# Mutating a minibinder against the ribonuclease VapC

The target was the ribonuclease VapC from Cyanophyceae.

Target sequence: MKVLFDTSVLVAAFEVSHPRHYVCLPWLQQAQEKKMDGCFSTHTFAELYSVLTRLPVRPPISPAIAQRLINENLHFFTAIPLTADDYQQAIASMVTLNLPGGGIFDALIAQAALKAEVDILLTLNPSHFTRLGADLAQRVQVPS

Starting binder: SEPERLLAEAKRDAKAFLQEMQEQAESGGISAETLRRYARIVSKEADRIKSLELFYVALRLEGMAEELDQ

Backbone model:
Amino acid sequence: MKVLFDTSVLVAAFEVSHPRHYVCLPWLQQAQEKKMDGCFSTHTFAELYSVLTRLPVRPPISPAIAQRLINENLHFFTAIPLTADDYQQAIASMVTLNLPGGGIFDALIAQAALKAEVDILLTLNPSHFTRLGADLAQRVQVPS
Amino acid sequence: SEPERLLAEAKRDAKAFLQEMQEQAESGGISAETLRRYARIVSKEADRIKSLELFYVALRLEGMAEELDQ
């Protein structure tokens, strides 16, 4: 079973005080134990760093701590690269759906999931992805 | 022993354990040196049992020590 983890699930798993920590963490543990094929978009490296270092927690997560969280957790995962063609396909899908604005970043994650032919796109924000098309929508799952 | 009690508390309730450590750090009730020692104890156990949660706990203890050094 191939599972793509979006940034929301990874942030929740990394942060013990997150309200969804205990439903997200077991999914990461199963990927670490190789009970599933965990993957993530290469865009997620940058997004995780940005979110983690800006998370409103005490103490703040420093750049050095964020780097360690990213590097020491995600080497158990397969990184799905995004090429210029993948970006162009994500933009084309936004044009077809007539969706302006920041949804493009969700479309990049969706492009990675479809390109890798994942069984599950795991997210805490299902409506951000289900609106992108029926094929993707049937793959979207929320940790519980 | 202190290491055994520390690990038992972290394993029982990681959120409550970190909240207590943060409160002690903010009140001056624990030193950066002690927080780093706790982080090493927890990190070693995390590696031994392959616990992602204990790994995150150890990193948060290191972050608290960094904040105190500022």
């Amino acid at each position: 079973m191939k599972v793509l983890f979006d940034t929301s699930v990874l942030v929740a798993a990394f942060e013990v005080s997150h309200p969804r920590h205990y439903v997200c963490l077991p999914w990461l543990q199963q990927a670490q134990e190789k009970k599933m094929d965990g993957c993530f978009s290469t865009h997620t490296f940058a997004e995780l760093y940005s979110v983690l270092t800006r998370l409103p927690v005490r103490p703040p997560i420093s750049p050095a701590i964020a780097q360690r969280l990213i590097n020491e957790n995600l080497h158990f995962f397969t990184a799905i690269p995004l090429t210029a063609d993948d970006y162009q396909q994500a933009i084309a899908s936004m044009v077809t759906l007539n969706l302006p604005g920041g949804g493009i970043f969700d479309a990049l994650i969706a492009q990675a999931a479809l390109k890798a032919e994942v069984d599950i796109l795991l997210t805490l924000n299902p409506s951000h992805f289900t609106r992108l098309g029926a094929d993707l929508a049937q793959r979207v799952q929320v940790p519980s | 022993s202190e290491p055994e009690r520390l690990l038992a508390e972290a394993k029982r309730d990681a959120k409550a354990f970190l909240q207590e450590m943060q409160e002690q750090a903010e009140s001056g009730g624990i030193s950066a040196e002690t927080l780093r020692r706790y982080a090493r104890i927890v990190s070693k156990e995390a590696d031994r049992i392959k616990s992602l949660e204990l790994f995150y706990v150890a990193l948060r203890l290191e972050g608290m020590a960094e904040e105190l050094d500022q």

All structures and binding effects described here were computed rather than measured.

## Around the target's Arg58–Pro60 loop

The first mutant changed binder Glu67, which lay against the target's Pro59, to Arg. It was expected to bind about as well as its parent, the starting design, and was not kept. Arg rested on the same proline, so charge seemed to matter little here.

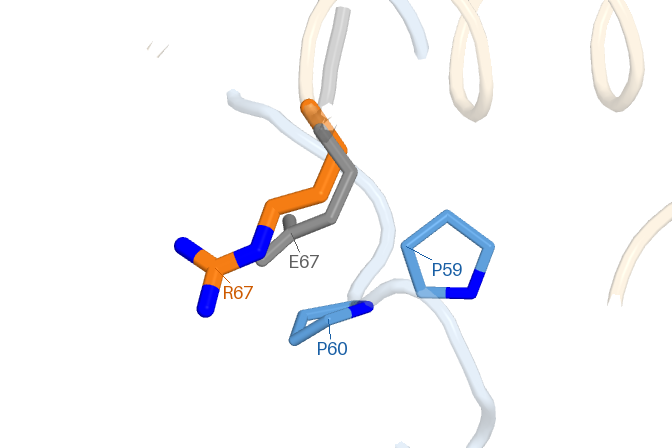
Glu67 to Arg by target Pro59 and Pro60, with the old side chain gray, the new one orange and target residues blue. Only one of the repeated predictions is pictured each time, with dashes for its possible hydrogen bonds; the text goes by what most predictions agree on, which may be fewer bonds.

Next came Glu23 to Asp, Arg60 to Gln and, again, Glu67 to Arg. Glu23 had no steady partner, while Arg60 formed a salt bridge with target Glu15 and hydrogen bonds to the backbone of target Arg58 and Pro59. This mutant was a better predicted binder and became the parent. Asp23 made a salt bridge with target Arg58, Gln60 bonded to the backbone of target Pro59 and Pro60, and binder Tyr56 now hydrogen-bonded to Glu15. Since Arg67 alone had changed little, the gain probably involved Asp23, Gln60 or both.

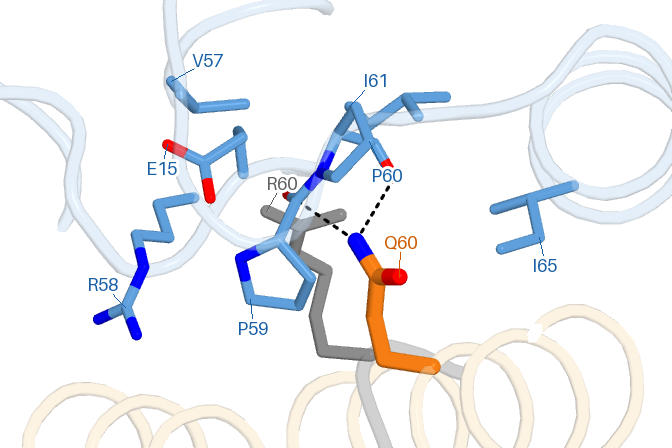
Arg60 to Gln, with target Glu15 and Arg58 to Ile61.

## The target's Val16 and the Leu25 patch

Ala14 to Val, Glu26 to Gln and Leu52 to Ser were tried together. Ala14 touched target Val16, Glu26 paired with target Arg58, and Leu52 covered target Leu25, Leu28, Gln29 and Gln32. The result was far inferior by the score. Val14 kept its contact, but both salt bridges to Arg58 vanished and Ser52 hardly reached the leucines. Either loss could have been costly.

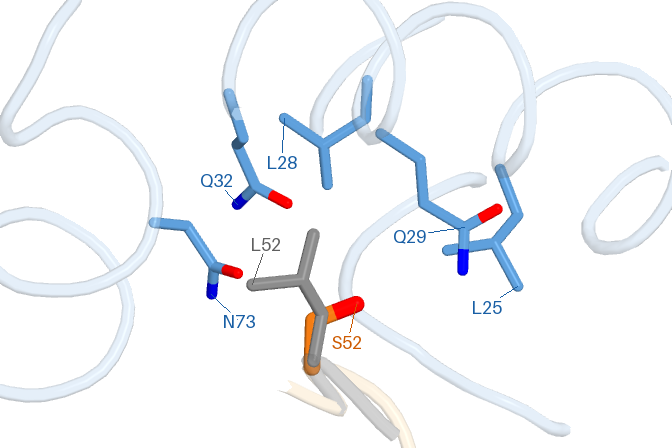
Leu52 to Ser, facing target Leu25, Leu28, Gln29 and Gln32.

Changing only Ala14, the neighbor of target Val16, to Pro left predicted binding about level, and the parent stayed. Pro14 just grazed target Val16 and Tyr22, while small gains and losses elsewhere may have cancelled.

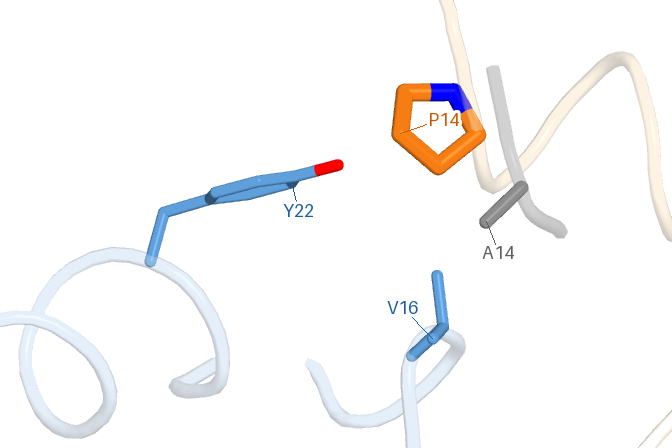
Ala14 to Pro beside target Val16 and Tyr22.

Leu52 to Pro replaced the side chain covering the target's Leu25 patch. The mutant was expected to be a stronger binder and was carried forward. Pro52 still sat on target Leu25, Leu28 and Gln29, though no longer on Gln32. Its compact ring probably preserved the nonpolar contact while stiffening the start of the binder's fourth helix, where proline is usually well tolerated.

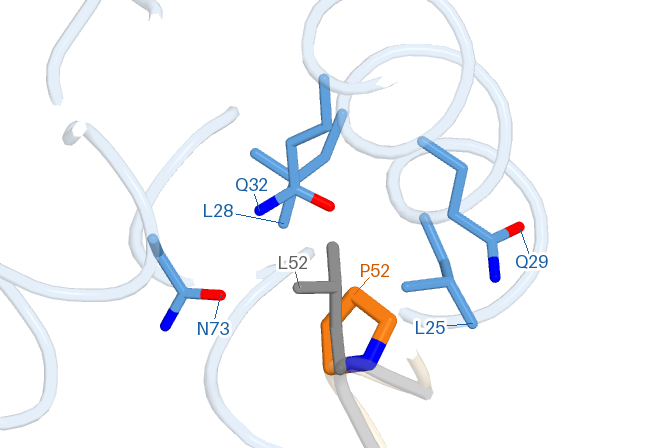
Leu52 to Pro against target Leu25, Leu28 and Gln29.

## The target's Arg58 and the Ile65–Glu72 helix face

The next mutant combined Gln22 to Ser, Phe55 to Asp and Gln60 to Lys. In the parent, Gln22 leaned on target Arg58, Phe55 on target Arg68, Leu69 and Glu72, and Gln60 bonded to the backbone of target Pro59. It was a much poorer predicted binder, with no reliable placement on the target. An acid beside Leu69 and Glu72 was a plausible cause, though it was not tested alone.

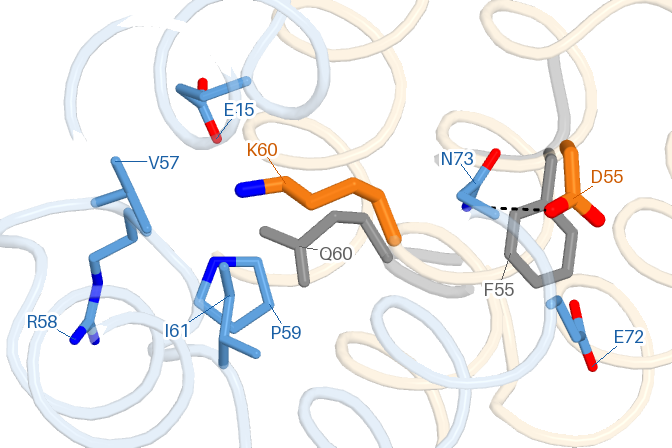
Phe55 to Asp and Gln60 to Lys, with target Glu15, Arg58, Pro59 and Glu72.

Glu26, a salt-bridge partner of target Arg58, was then changed to Phe. By the score, this single mutant was far inferior. Phe26 found no lasting contact, and binder Asp23 lost its own bridge too, suggesting that the two acids held the arginine cooperatively.

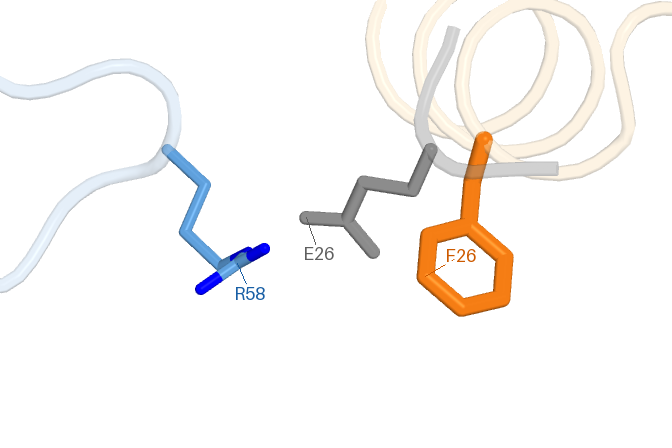
Glu26 to Phe near target Arg58.

Gln22 to Asp, Gly63 to Tyr and Arg67 to Met altered residues that, respectively, lay on target Arg58, skimmed target Pro59 and Ile65, and rested on target Pro59 and Pro60. The mutant was expected to be a weaker binder. Asp22 added a salt bridge to Arg58 and Tyr63 settled on target Pro60, Ser62 and Ile65, while Met67 lost touch. The added contacts evidently did not ensure a better prediction.

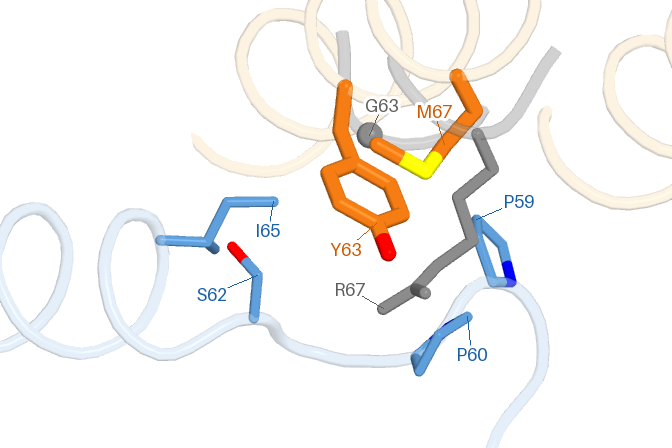
Gly63 to Tyr and Arg67 to Met by target Pro59, Pro60, Ser62 and Ile65.

## Between the target's Val16 and Leu25

Ala14, still against target Val16, was changed to Trp. This gave a far poorer predicted binder that could not be docked with confidence. Given that Ala and Pro both fitted, the large indole probably lacked room.

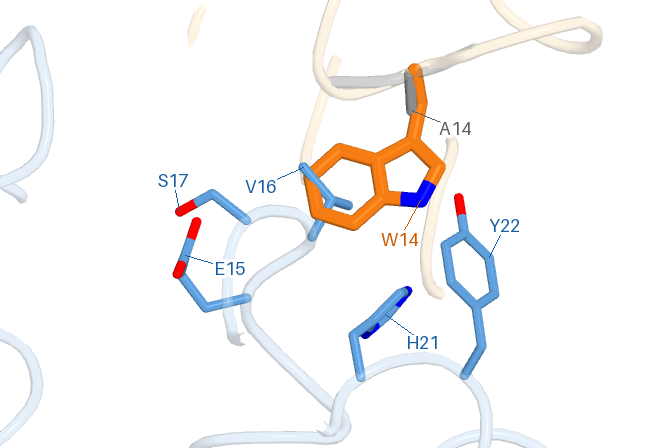
Ala14 to Trp, laid onto the parent's pose, with target Val16, Ser17, His21 and Tyr22.

Pro52 to Asn, Glu53 to Thr and Gln60 to Val followed. Pro52 occupied the Leu25 patch, Glu53 touched target Val16 and Leu25 and hydrogen-bonded to target His21 and Tyr22, and Gln60 bonded to the target's loop backbone. Much weaker binding was expected. Asn52 gained hydrogen bonds to target Gln32 and Asn73 but covered less of the patch, Thr53 fell short of its partners, and Val60 lost the backbone bond. The new polar contacts apparently could not make up for all this.

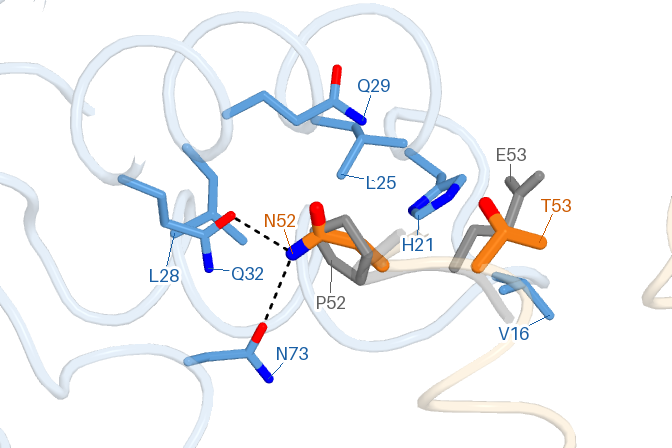
Pro52 to Asn and Glu53 to Thr, with target Val16, His21, Leu25, Gln32 and Asn73.

## The target's Leu69 and Glu72 and the neighboring loops

Ala14 to Pro returned alongside Phe55 to Leu. Ala14 touched target Val16, and Phe55 spanned target Arg68, Leu69 and Glu72. The pair was superior by the score and became the parent. Pro14 sat on Val16, Leu55 kept only Glu72, and binder Glu53 packed against target His21. Pro14 had made little difference in an earlier parent, which hinted at Leu55 or the combination, but the contacts offered no clear explanation.

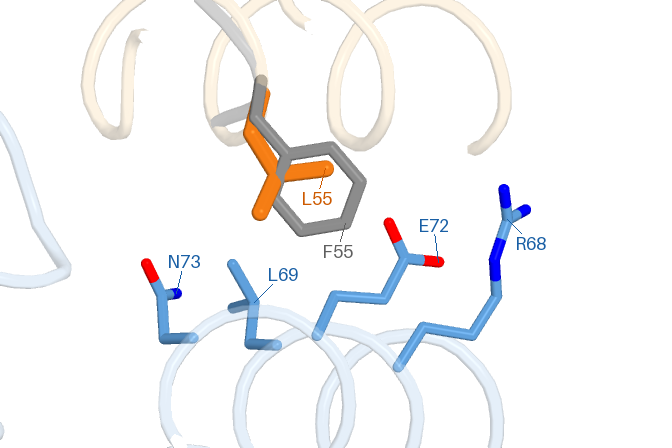
Phe55 to Leu beside target Arg68, Leu69 and Glu72.

Leu55 to His, Tyr56 to Pro and Gln60 to Glu came next. Leu55 lay on target Glu72, Tyr56 hydrogen-bonded to target Glu15 and nestled against target Val16 and Leu69, and Gln60 bonded to the backbone of target Pro59. The mutant was a far poorer predicted binder, without a trustworthy pose. Proline within the helix may have distorted it, and Glu60 could not donate a hydrogen bond as Gln did.

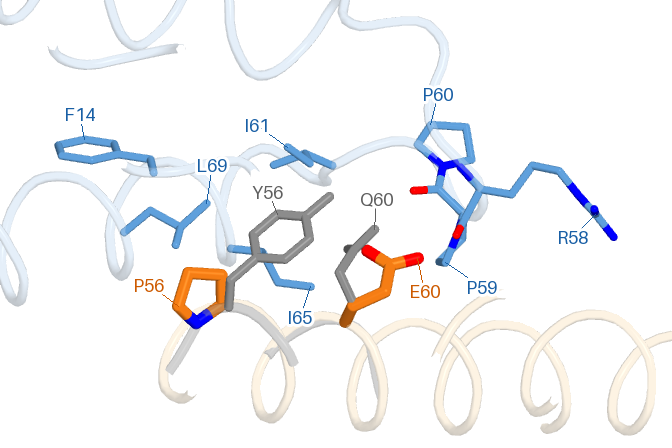
Tyr56 to Pro and Gln60 to Glu, laid onto the parent's pose, with target Phe14, Pro59 and Leu69.

Leu18, which only brushed target Val16, became Tyr, and Gln22, on target Arg58, became Glu. The score rated this mutant inferior. Tyr18 bonded to the backbone of Arg58 and Glu22 formed a salt bridge with its side chain, but binder Asp23 lost its bridge and Pro14 left Val16. The new contacts seemed to displace existing ones.

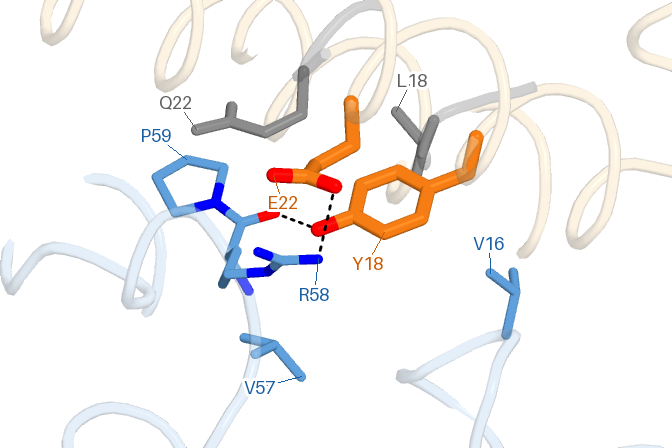
Gln22 to Glu and Leu18 to Tyr, with target Val16, Val57, Arg58 and Pro59.

Gln22 to Asp was then paired with Arg67 to Thr, changing residues that rested on target Arg58 and Pro59, respectively. Predicted binding was essentially unchanged, so the parent remained. Asp22 gained a bridge to Arg58 as Asp23 lost one, and Thr67 scarcely met Pro59. A third acid apparently just competed for the same arginine.

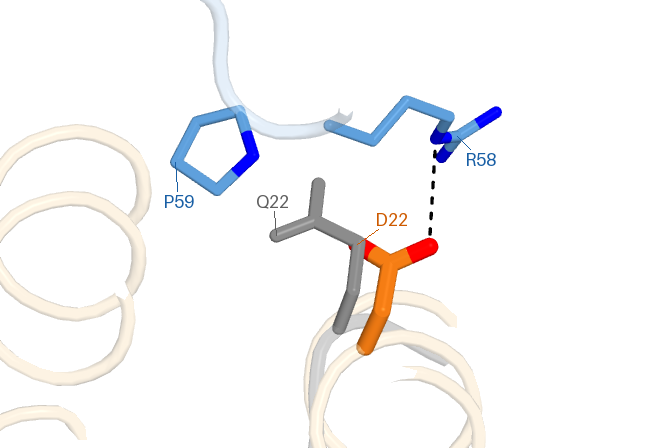
Gln22 to Asp near target Arg58 and Pro59.

## The polar contacts at the target's Glu15, His21 and Pro59

Glu26 to Trp and Glu53 to Trp replaced one acid paired with target Arg58 and another hydrogen-bonded to target His21. The mutant was expected to be a much weaker binder. Trp26 had no stable partner, Trp53 moved onto target Glu15, Val16 and Val57, and the whole binder shifted. Lost polar anchors and added bulk probably both contributed.

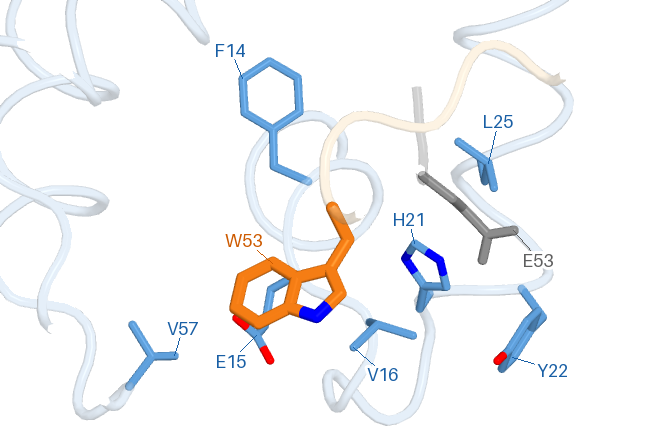
Glu53 to Trp among target Glu15, Val16, His21, Leu25 and Val57.

Asp23 to Glu, Tyr56 to Phe and Gln60 to Lys changed the partners of target Arg58, Glu15 and Pro59, respectively. Although two were conservative mutations, the result was far inferior by the score. Glu23 made no salt bridge, and Phe56 stayed well packed but lacked the hydroxyl for Glu15. Lys60 kept the backbone bond, so the two lost polar contacts were the more visible suspects.

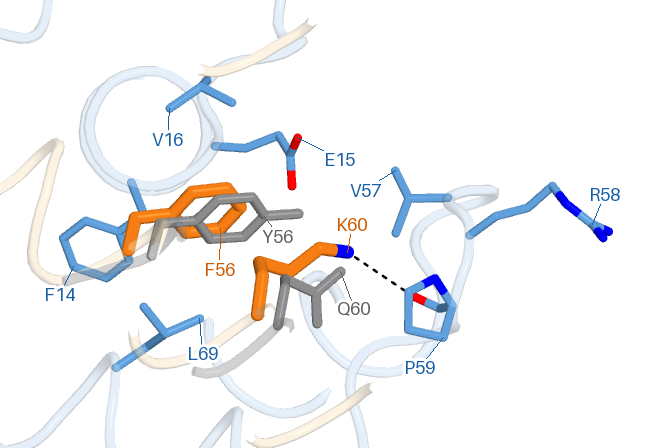
Tyr56 to Phe and Gln60 to Lys, with target Phe14, Glu15, Val16, Pro59 and Leu69.

Glu53 to Tyr and Gln60 to Met replaced the residues hydrogen-bonded to target His21 and the backbone of target Pro59. A much poorer predicted binder resulted. Tyr53 made only glancing contacts, while Met60 lay on target Val57, Pro59 and Ile61. Nonpolar packing seemed a poor exchange for the two hydrogen bonds.

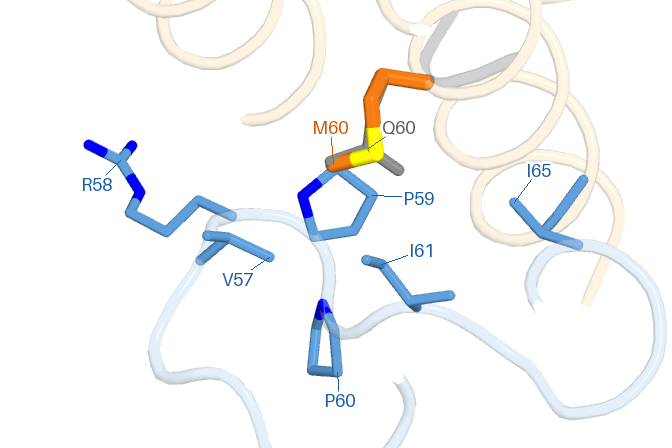
Gln60 to Met against target Val57, Pro59 and Ile61.

Pro52 to Glu, Tyr56 to His and Leu59 to Tyr changed residues covering the Leu25 patch, target Glu15, Val16 and Leu69, and target Ile65, Arg68 and Leu69, respectively. This mutant was expected to bind far more weakly, and no dependable pose emerged. Charge on the leucine patch, a shorter ring at 56 or crowding at 59 could each have been responsible.

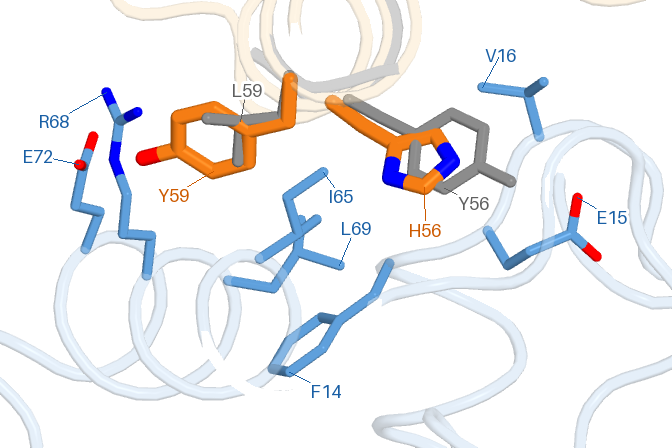
Leu59 to Tyr and Tyr56 to His, laid onto the parent's pose, with target Glu15, Val16, Ile65, Arg68 and Leu69.

## The whole interface

The best design carried Ala14 to Pro, Glu23 to Asp, Leu52 to Pro, Phe55 to Leu, Arg60 to Gln and Glu67 to Arg. It was a far better predicted binder than the starting design, with a confidently modelled interface.

Final binder: SEPERLLAEAKRDPKAFLQEMQDQAESGGISAETLRRYARIVSKEADRIKSPELLYVALQLEGMAERLDQ

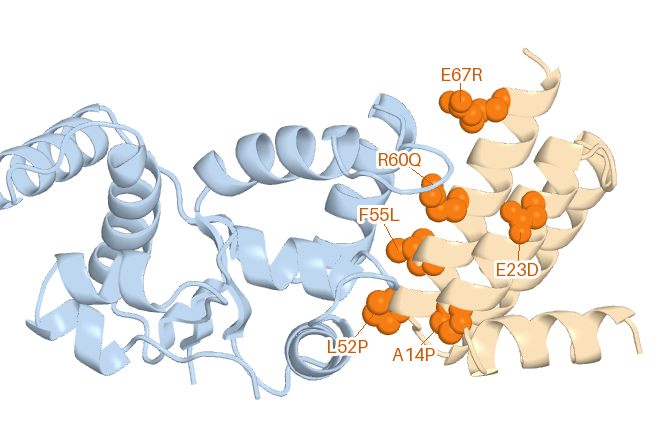
The final complex, with the target pale blue, the binder pale orange and the mutated side chains as orange spheres.

The predictions favored a pair of binder acids, Asp23 and Glu26, around the target's Arg58. They also favored compact nonpolar side chains: Pro52 on the target's Leu25 patch, Ala or Pro at 14 against target Val16, and Leu55 and Leu59 along the target's Ile65–Glu72 face, where binder Glu62 paired with Arg68. Hydrogen bonds from binder Glu53 to target His21, Tyr56 to target Glu15, and Gln60 to the backbone of target Pro59 completed the interface, while position 67 was fairly permissive.

The clearest things to avoid were a bulky residue at binder position 14 and an aromatic in place of Glu26. Mutants with several changes also argued, less directly, against polar residues at 52 and 55, against giving up those three hydrogen bonds, and against expecting a gain from a third acid beside the target's Arg58.